# Side-chain replacements in a minibinder against a DWNN domain-containing protein

The surface this binder covers has two parts: a helical stretch near the target's C-terminus, rich in aromatic and aliphatic side chains, and a more polar patch of loop and strand residues. The target is a DWNN domain-containing protein from Bilateria, and the sequence used may be just one domain of it. The binder is an 83-residue miniprotein with three helices.

Target sequence: MSCIHYKFKSSLDYNSVTFDGLHLSLSDLKKAISQQKRLKPGEFDLEITNAQTGDVYKKNDELIAKNTSVIVSRVPVNKTTASSTQKSWEAFKQECAKVVRVSLW

Starting binder: SSPEEIDERLKFEIMRVLQQILDVIKDLRAFSRMLKEAAEFQKELMSLGLMLKRGEISKEQLLEKLRRLLRRVRRALREAVAQ

All structures and binding outcomes here are computer predictions, with nothing measured at the bench.

In the starting design, binder helices 1 and 2 lie against the target's helical stretch, from W89 to L104 and the terminal W105. The end of helix 1 and the residues just after it reach the polar patch, which includes target K9, S10, E43 and R74. Each variant is made from the current lead, meaning the best design so far, and is compared with it. The starting design is the first lead.

1. Does the G49Y variant still hold onto the target as well as the starting design? No, it is predicted to hold on far less well. Binder G49, in helix 2, only grazes target V99, V100 and S103. With tyrosine there, the binder has no reliably modelled position on the target. Glycine lets helices approach closely, so the likely explanation is that a large ring does not fit the gap. The starting design remains the lead.

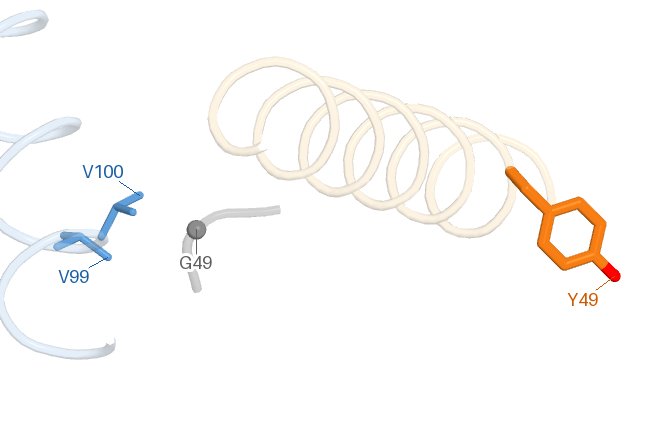
G49Y overlaid on the lead's pose, with the old residue in gray, the new side chain in orange and target V99 and V100 in blue. Only one of the repeated predictions is pictured each time, with dashes for its possible hydrogen bonds; the text counts only contacts that most of the models share.

2. Rank Q42A against the current lead: which binds the target more strongly? The lead does, by a wide predicted margin. Binder Q42, in helix 2, rests against the rings of target W89 and F92, and the alanine variant yields no dependable complex. Although glutamine is polar, its methylenes and flat amide can cover aromatic surfaces, and cutting it back to a methyl probably removes that support. Q42 stays.

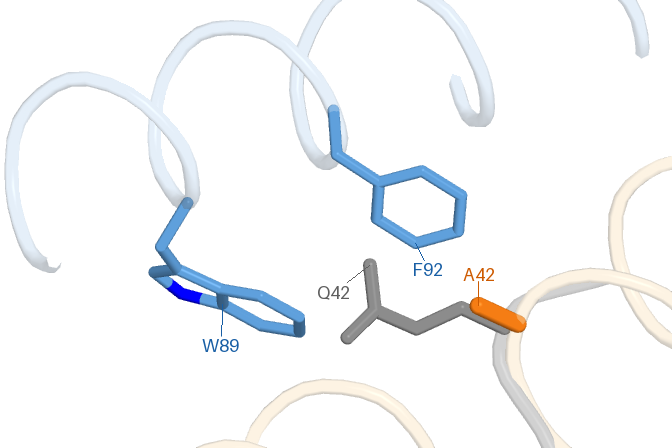
Q42A overlaid on the lead's pose, beside target W89 and F92.

3. How should the E8L variant be ranked against the current lead in binding the target? About level with it, by prediction. Binder E8 sits early in helix 1 and only brushes target W105, and leucine does the same. A hydrophobic side chain helps mainly when it is buried, and this position seems too peripheral for that. The replacement is not kept.

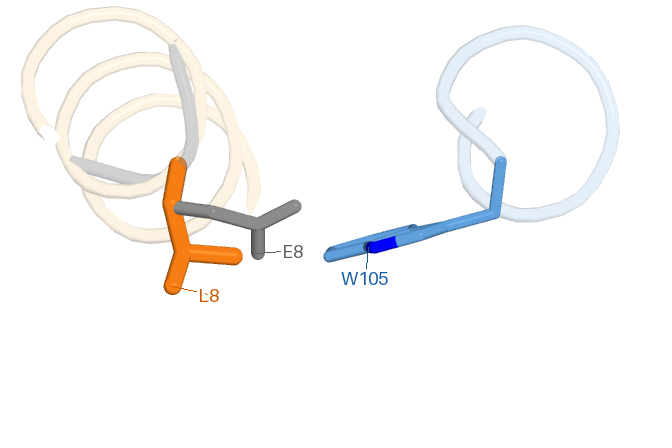
E8L near target W105, with the earlier binder overlaid on the variant's pose.

4. Does the G49A variant hold onto the target as well as the current lead? Yes, and it is predicted to hold on better. Where glycine made only glancing contact, the alanine methyl sits against target V99, and binder K53, one turn along helix 2, now meets V99 too. Alanine also favors helix formation more than glycine does. Together with the tyrosine result, this suggests a shallow space with room for a methyl but not a ring. G49A is carried forward.

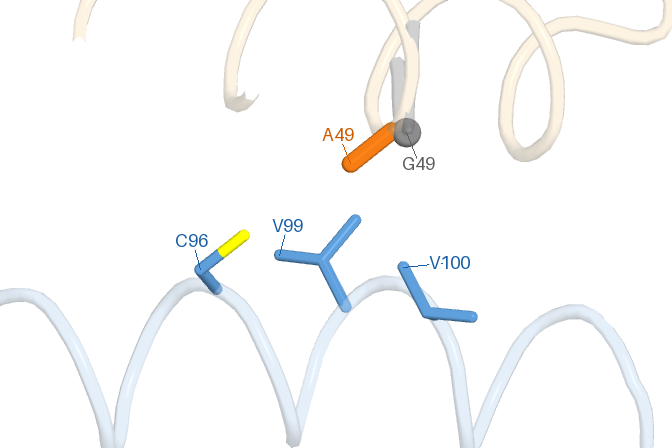
G49A with target C96, V99 and V100.

5. Which binds the target more strongly, L52K or the current lead? Neither; their modelled binding looks equivalent. Binder L52, in helix 2, lies against target S103 and L104. Lysine keeps the S103 contact and adds a hydrogen bond to that residue's backbone, but gives up L104. Binder K11 also loses its hydrogen bond to the backbone of target L104. The gains and losses appear to cancel, and the lead keeps L52.

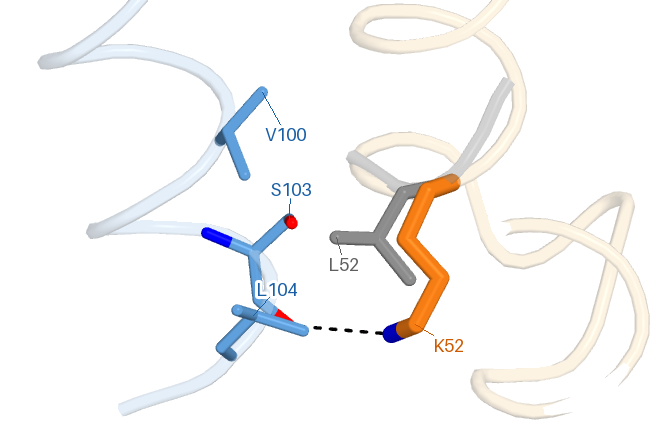
L52K with target V100, S103 and L104.

6. Where does L77R rank against the current lead? Roughly level in predicted binding. Binder L77, in helix 3, is at the edge of contact with target S10 and R74, and arginine finds no lasting partner on the target. Elsewhere, binder M15 and L18 gain contacts with target R101 and A97, respectively, while binder D23 and V24 lose theirs with target K9 and S10, and binder D27 loses its hydrogen bond to S10. Contact seems to shift along helix 1 with no net benefit, so L77 stays.

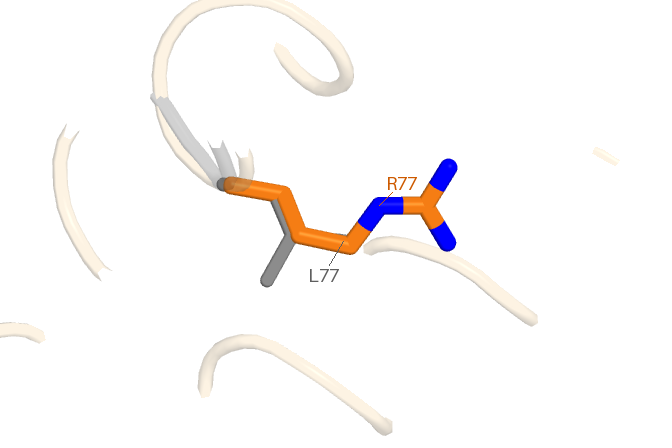
L77R with the earlier binder overlaid on the variant's pose and no target residue near enough to draw.

7. Does the Q42M variant grip the target as well as the current lead? No, its predicted grip is far weaker. The lead's glutamine sits against target W89 and F92, whereas the methionine variant cannot be placed with confidence. Methionine is similar in length and usually suits aromatic neighbors, so reach and hydrophobicity are apparently not enough. Since alanine also fares badly, the amide's shape or hydrogen bonding may matter, though the contacts do not show how. Q42 is retained.

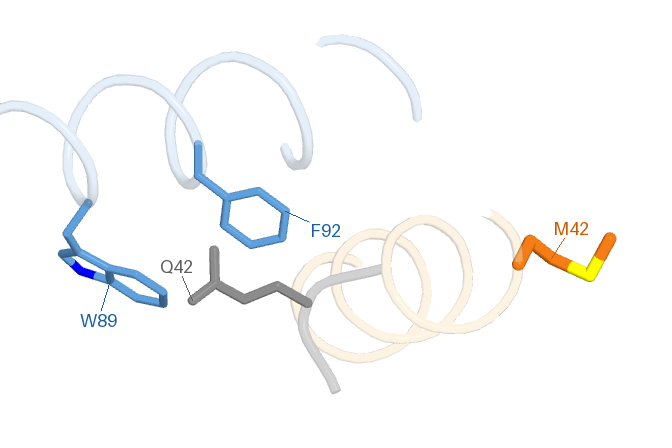
Q42M overlaid on the lead's pose, beside target W89 and F92.

8. Rank F31Y+Q42V against the current lead: which binds more strongly? The lead is predicted to bind much more strongly. Binder F31, in the loop after helix 1, contacts target E43, F44 and R74, while binder Q42 covers target W89 and F92. No trustworthy bound arrangement emerges for the variant. Valine is short, branched and a poor helix former, and the earlier results at position 42 make it a suspect. The added hydroxyl at position 31 cannot be judged separately, and neither replacement is kept.

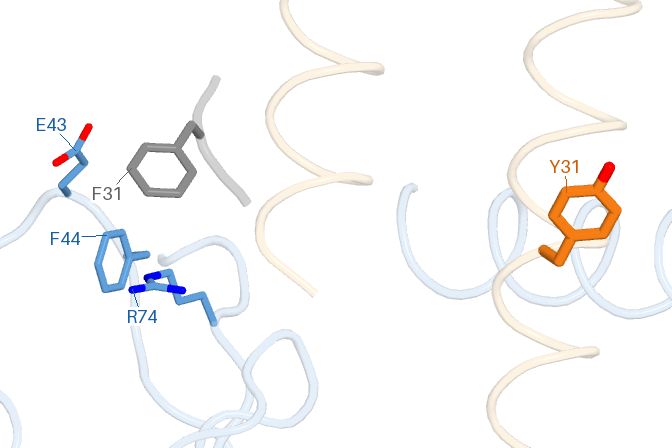
F31Y overlaid on the lead's pose, with target E43, F44 and R74.

9. How should L18F be ranked against the current lead? Level with it in computed binding. Binder L18, in helix 1, touches target V100 in this lead. Phenylalanine extends that contact to target C96 and A97, but binder L22, a turn away, loses target F92. The ring may be gaining surface at its neighbor's expense. The lead keeps L18.

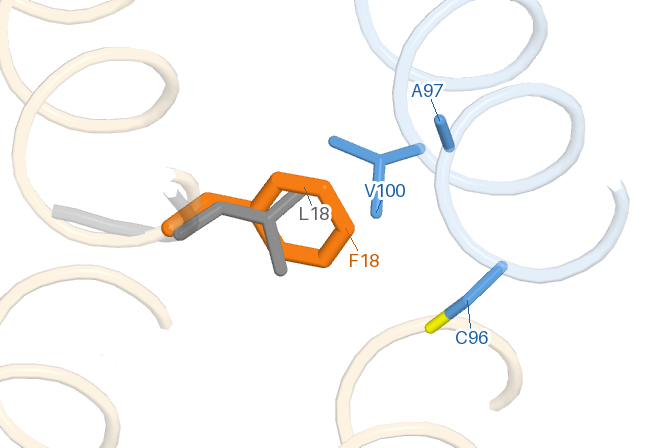
L18F with target C96, A97 and V100.

10. Does I25A+A30S still hold the target as well as the current lead? No, it is expected to hold on much less well. Both positions are in helix 1, where I25 leans on target W89 and A30 on target R74 and V75. The variant's placement on the target is uncertain. Shortening I25 could uncover the tryptophan, and serine could put a hydroxyl in a spot better suited to a methyl. Either or both may be responsible, and the pair is dropped.

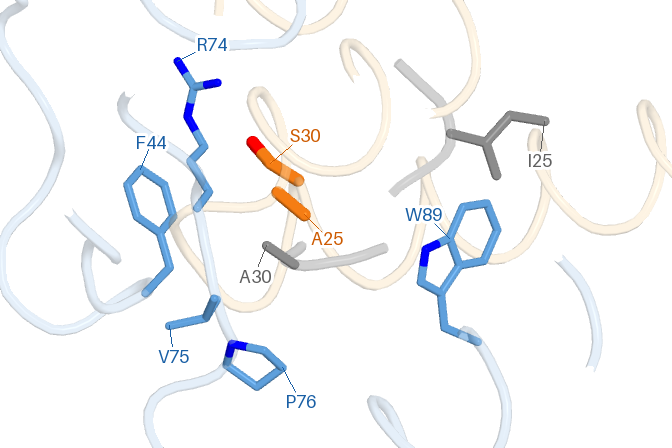
I25A+A30S overlaid on the lead's pose, with target F44, R74, V75, P76 and W89.

11. Between K11E+L50Q and the current lead, which binds more strongly? The predictions favor the lead by a long way. Binder K11, in helix 1, lies along target L104 and W105 and hydrogen bonds to the L104 backbone. Binder L50, in helix 2, only skims target V99. The variant gives no convincing bound structure. Glutamate cannot donate a hydrogen bond as lysine does, which is a plausible cause, but a cost from making position 50 polar cannot be excluded. The lead is unchanged.

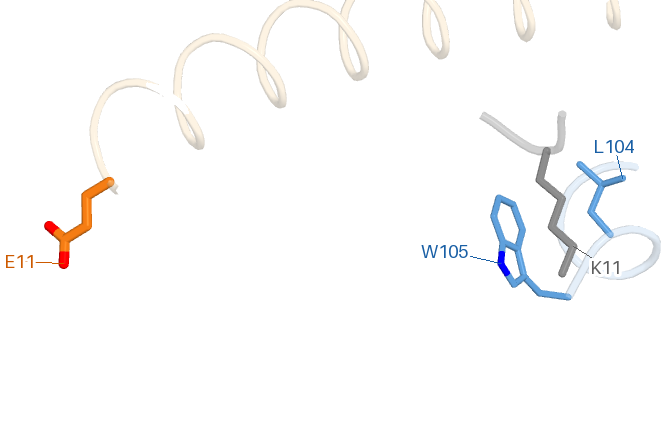
K11E overlaid on the lead's pose, beside target L104 and W105.

12. Where should L22F+K53S be placed relative to the current lead? Alongside it, with similar predicted binding. Binder L22, in helix 1, contacts target W89, F92 and K93, and phenylalanine keeps these while adding C96 and A97. In helix 2, serine trades the contact between K53 and target V99 for a faint approach to V99 and S103. Binder R33 also comes near the like-charged target K40. The effects may offset each other or may all be small. Neither replacement is adopted.

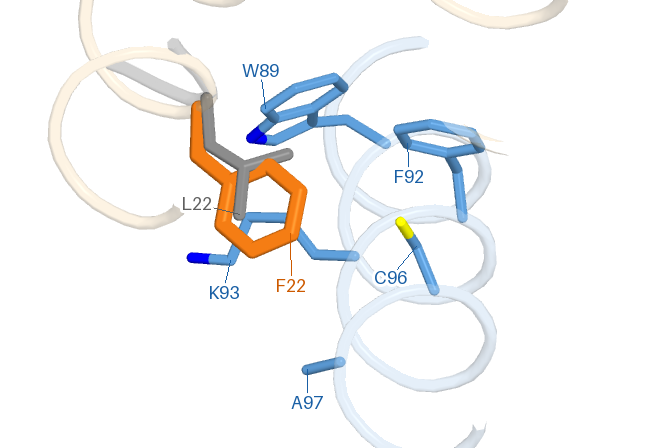
L22F with target W89, F92, K93, C96 and A97.

13. Does D23N+K26E hold onto the target as well as the current lead? Yes, and its modelled hold is stronger. Both positions are in helix 1. Asparagine at 23 touches target K9, as aspartate did. Glutamate at 26 keeps the lysine's contact with target W89 and adds salt bridges to target K9 and K93, although it lies near the negative target E90. Binder M15 and L18 pick up target R101 and A97, while binder L22 and A30 let go of target W89 and V75. Reversing a positive charge near two lysines is a plausible source of the gain, but neither replacement is tested alone. Both are carried forward.

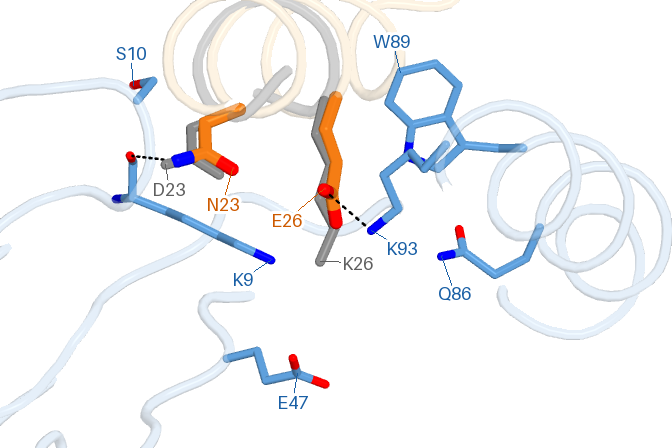
D23N+K26E with target residues including K9, S10, W89 and K93.

14. Rank V81E against the current lead: which binds more strongly? The variant appears stronger in the prediction. Binder V81, near the end of helix 3, scarcely reaches target R74. The longer glutamate lies against that arginine and forms a salt bridge with it. Target R74 already pairs with binder D27, and its broad guanidinium group can engage more than one carboxylate, which likely explains the benefit. V81E joins the lead.

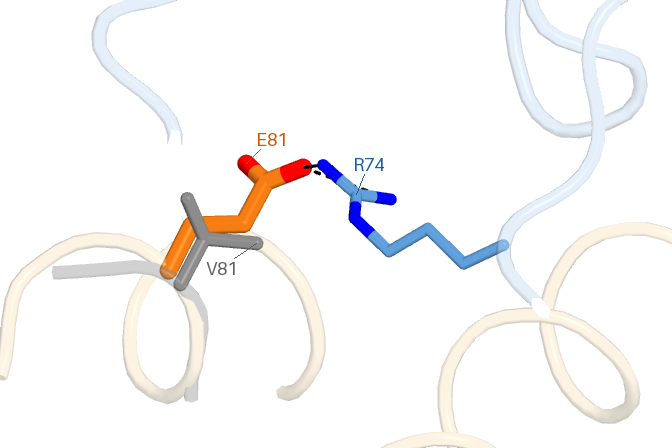
V81E with target R74.

15. How should L18W be ranked against the current lead? Below it in predicted binding. Binder L18 now contacts target A97 and V100, whereas tryptophan contacts C96 and V100. Binder L22 exchanges target F92 for W89 and binder L50 gains target V99, but binder K11 loses its hydrogen bond to target L104 and binder M15 loses target R101. Since phenylalanine is tolerated in an earlier lead, the still larger indole may exceed the available room and disturb helix 1. L18 stays.

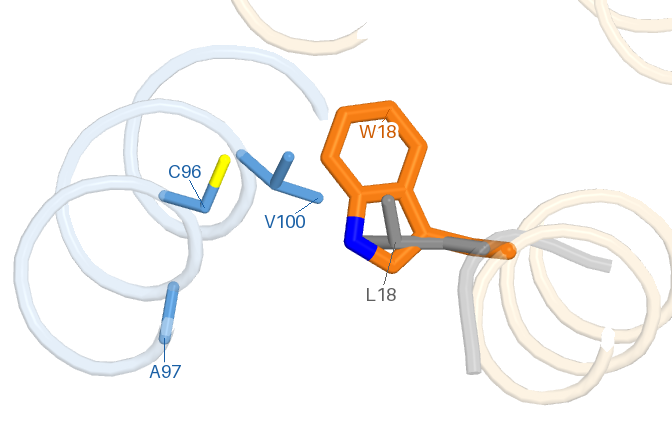
L18W with target C96, A97 and V100.

16. Does the E81Y variant hold the target as well as the current lead? No, its computed hold is far weaker. Tyrosine still rests against target R74 and hydrogen bonds to it, but the salt bridge is gone. Glutamate outranks both valine and tyrosine here, which points to negative charge as the useful feature, although this one contact may not explain the full size of the drop. E81 is retained.

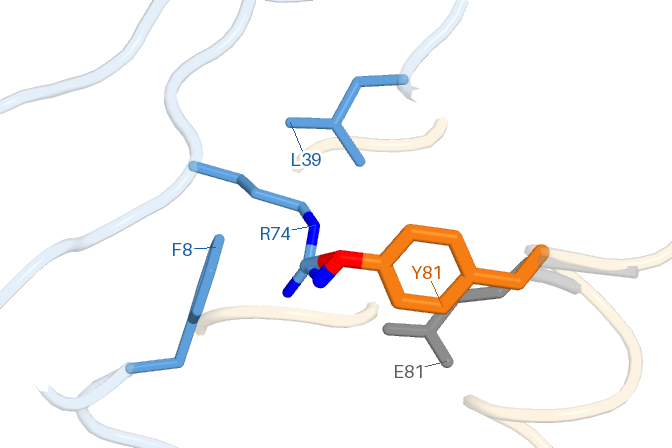
E81Y with target F8, L39 and R74.

17. Which binds more strongly, M15Q+E26W or the current lead? The lead, and the predicted gap is large. Binder M15, in helix 1, spans target V100, R101, L104 and W105, while glutamine keeps only W105. Tryptophan at 26 lies on target T85 and W89 but forfeits the salt bridges to K9 and K93. Binder L18 also loses target A97, and binder R29 its hydrogen bond to the backbone of target T85. New contacts from binder L22, L50 and K53 evidently do not compensate. Lost hydrophobic burial and lost charge pairing are both plausible causes, and neither replacement is kept.

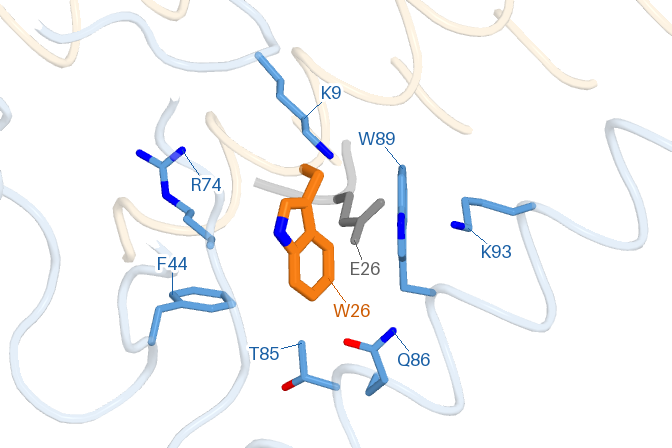
E26W with target residues including K9, T85, W89 and K93.

The best design overall is variant 14, which carries D23N+K26E+G49A+V81E. It is predicted to bind far better than the start, and its interface is modelled with confidence.

Final binder: SSPEEIDERLKFEIMRVLQQILNVIEDLRAFSRMLKEAAEFQKELMSLALMLKRGEISKEQLLEKLRRLLRRVRRALREAEAQ

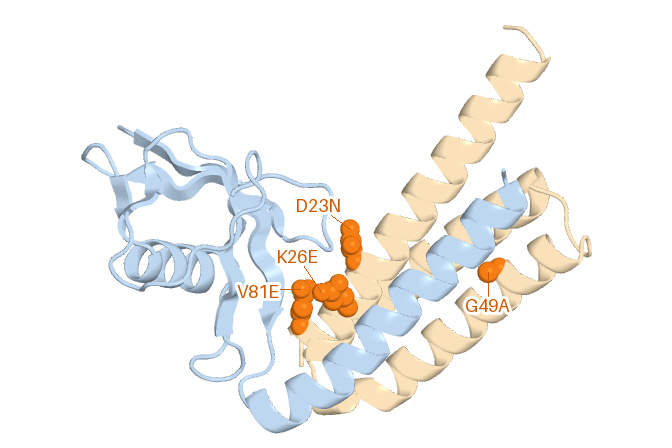
The whole final complex, with the target in pale blue, the binder in pale orange and the side chains that differ from the start as orange spheres.

Along the target's helical stretch, the predictions favor a closely fitted, mostly hydrophobic binder face. M15, L18, L22 and I25 supply it from helix 1, and L45, M46, A49 and L52 from helix 2. Alanine is preferred to glycine or tyrosine at 49, and leucine is sufficient at 18, where phenylalanine adds no advantage. Two polar binder residues belong to this face as well: Q42 against target W89 and F92, and K11 at the backbone of target L104.

Near the target's basic residues, the predictions favor acidic partners: binder E81 alongside D27 at target R74, and binder E26, accompanied by N23, at target K9 and K93. They disfavor tyrosine at 49 or 81, tryptophan at 18 and every tested substitute for Q42. Keeping binder K11, M15, I25, A30, F31 and L50 is also the cautious choice, though the evidence for those positions comes only from paired replacements.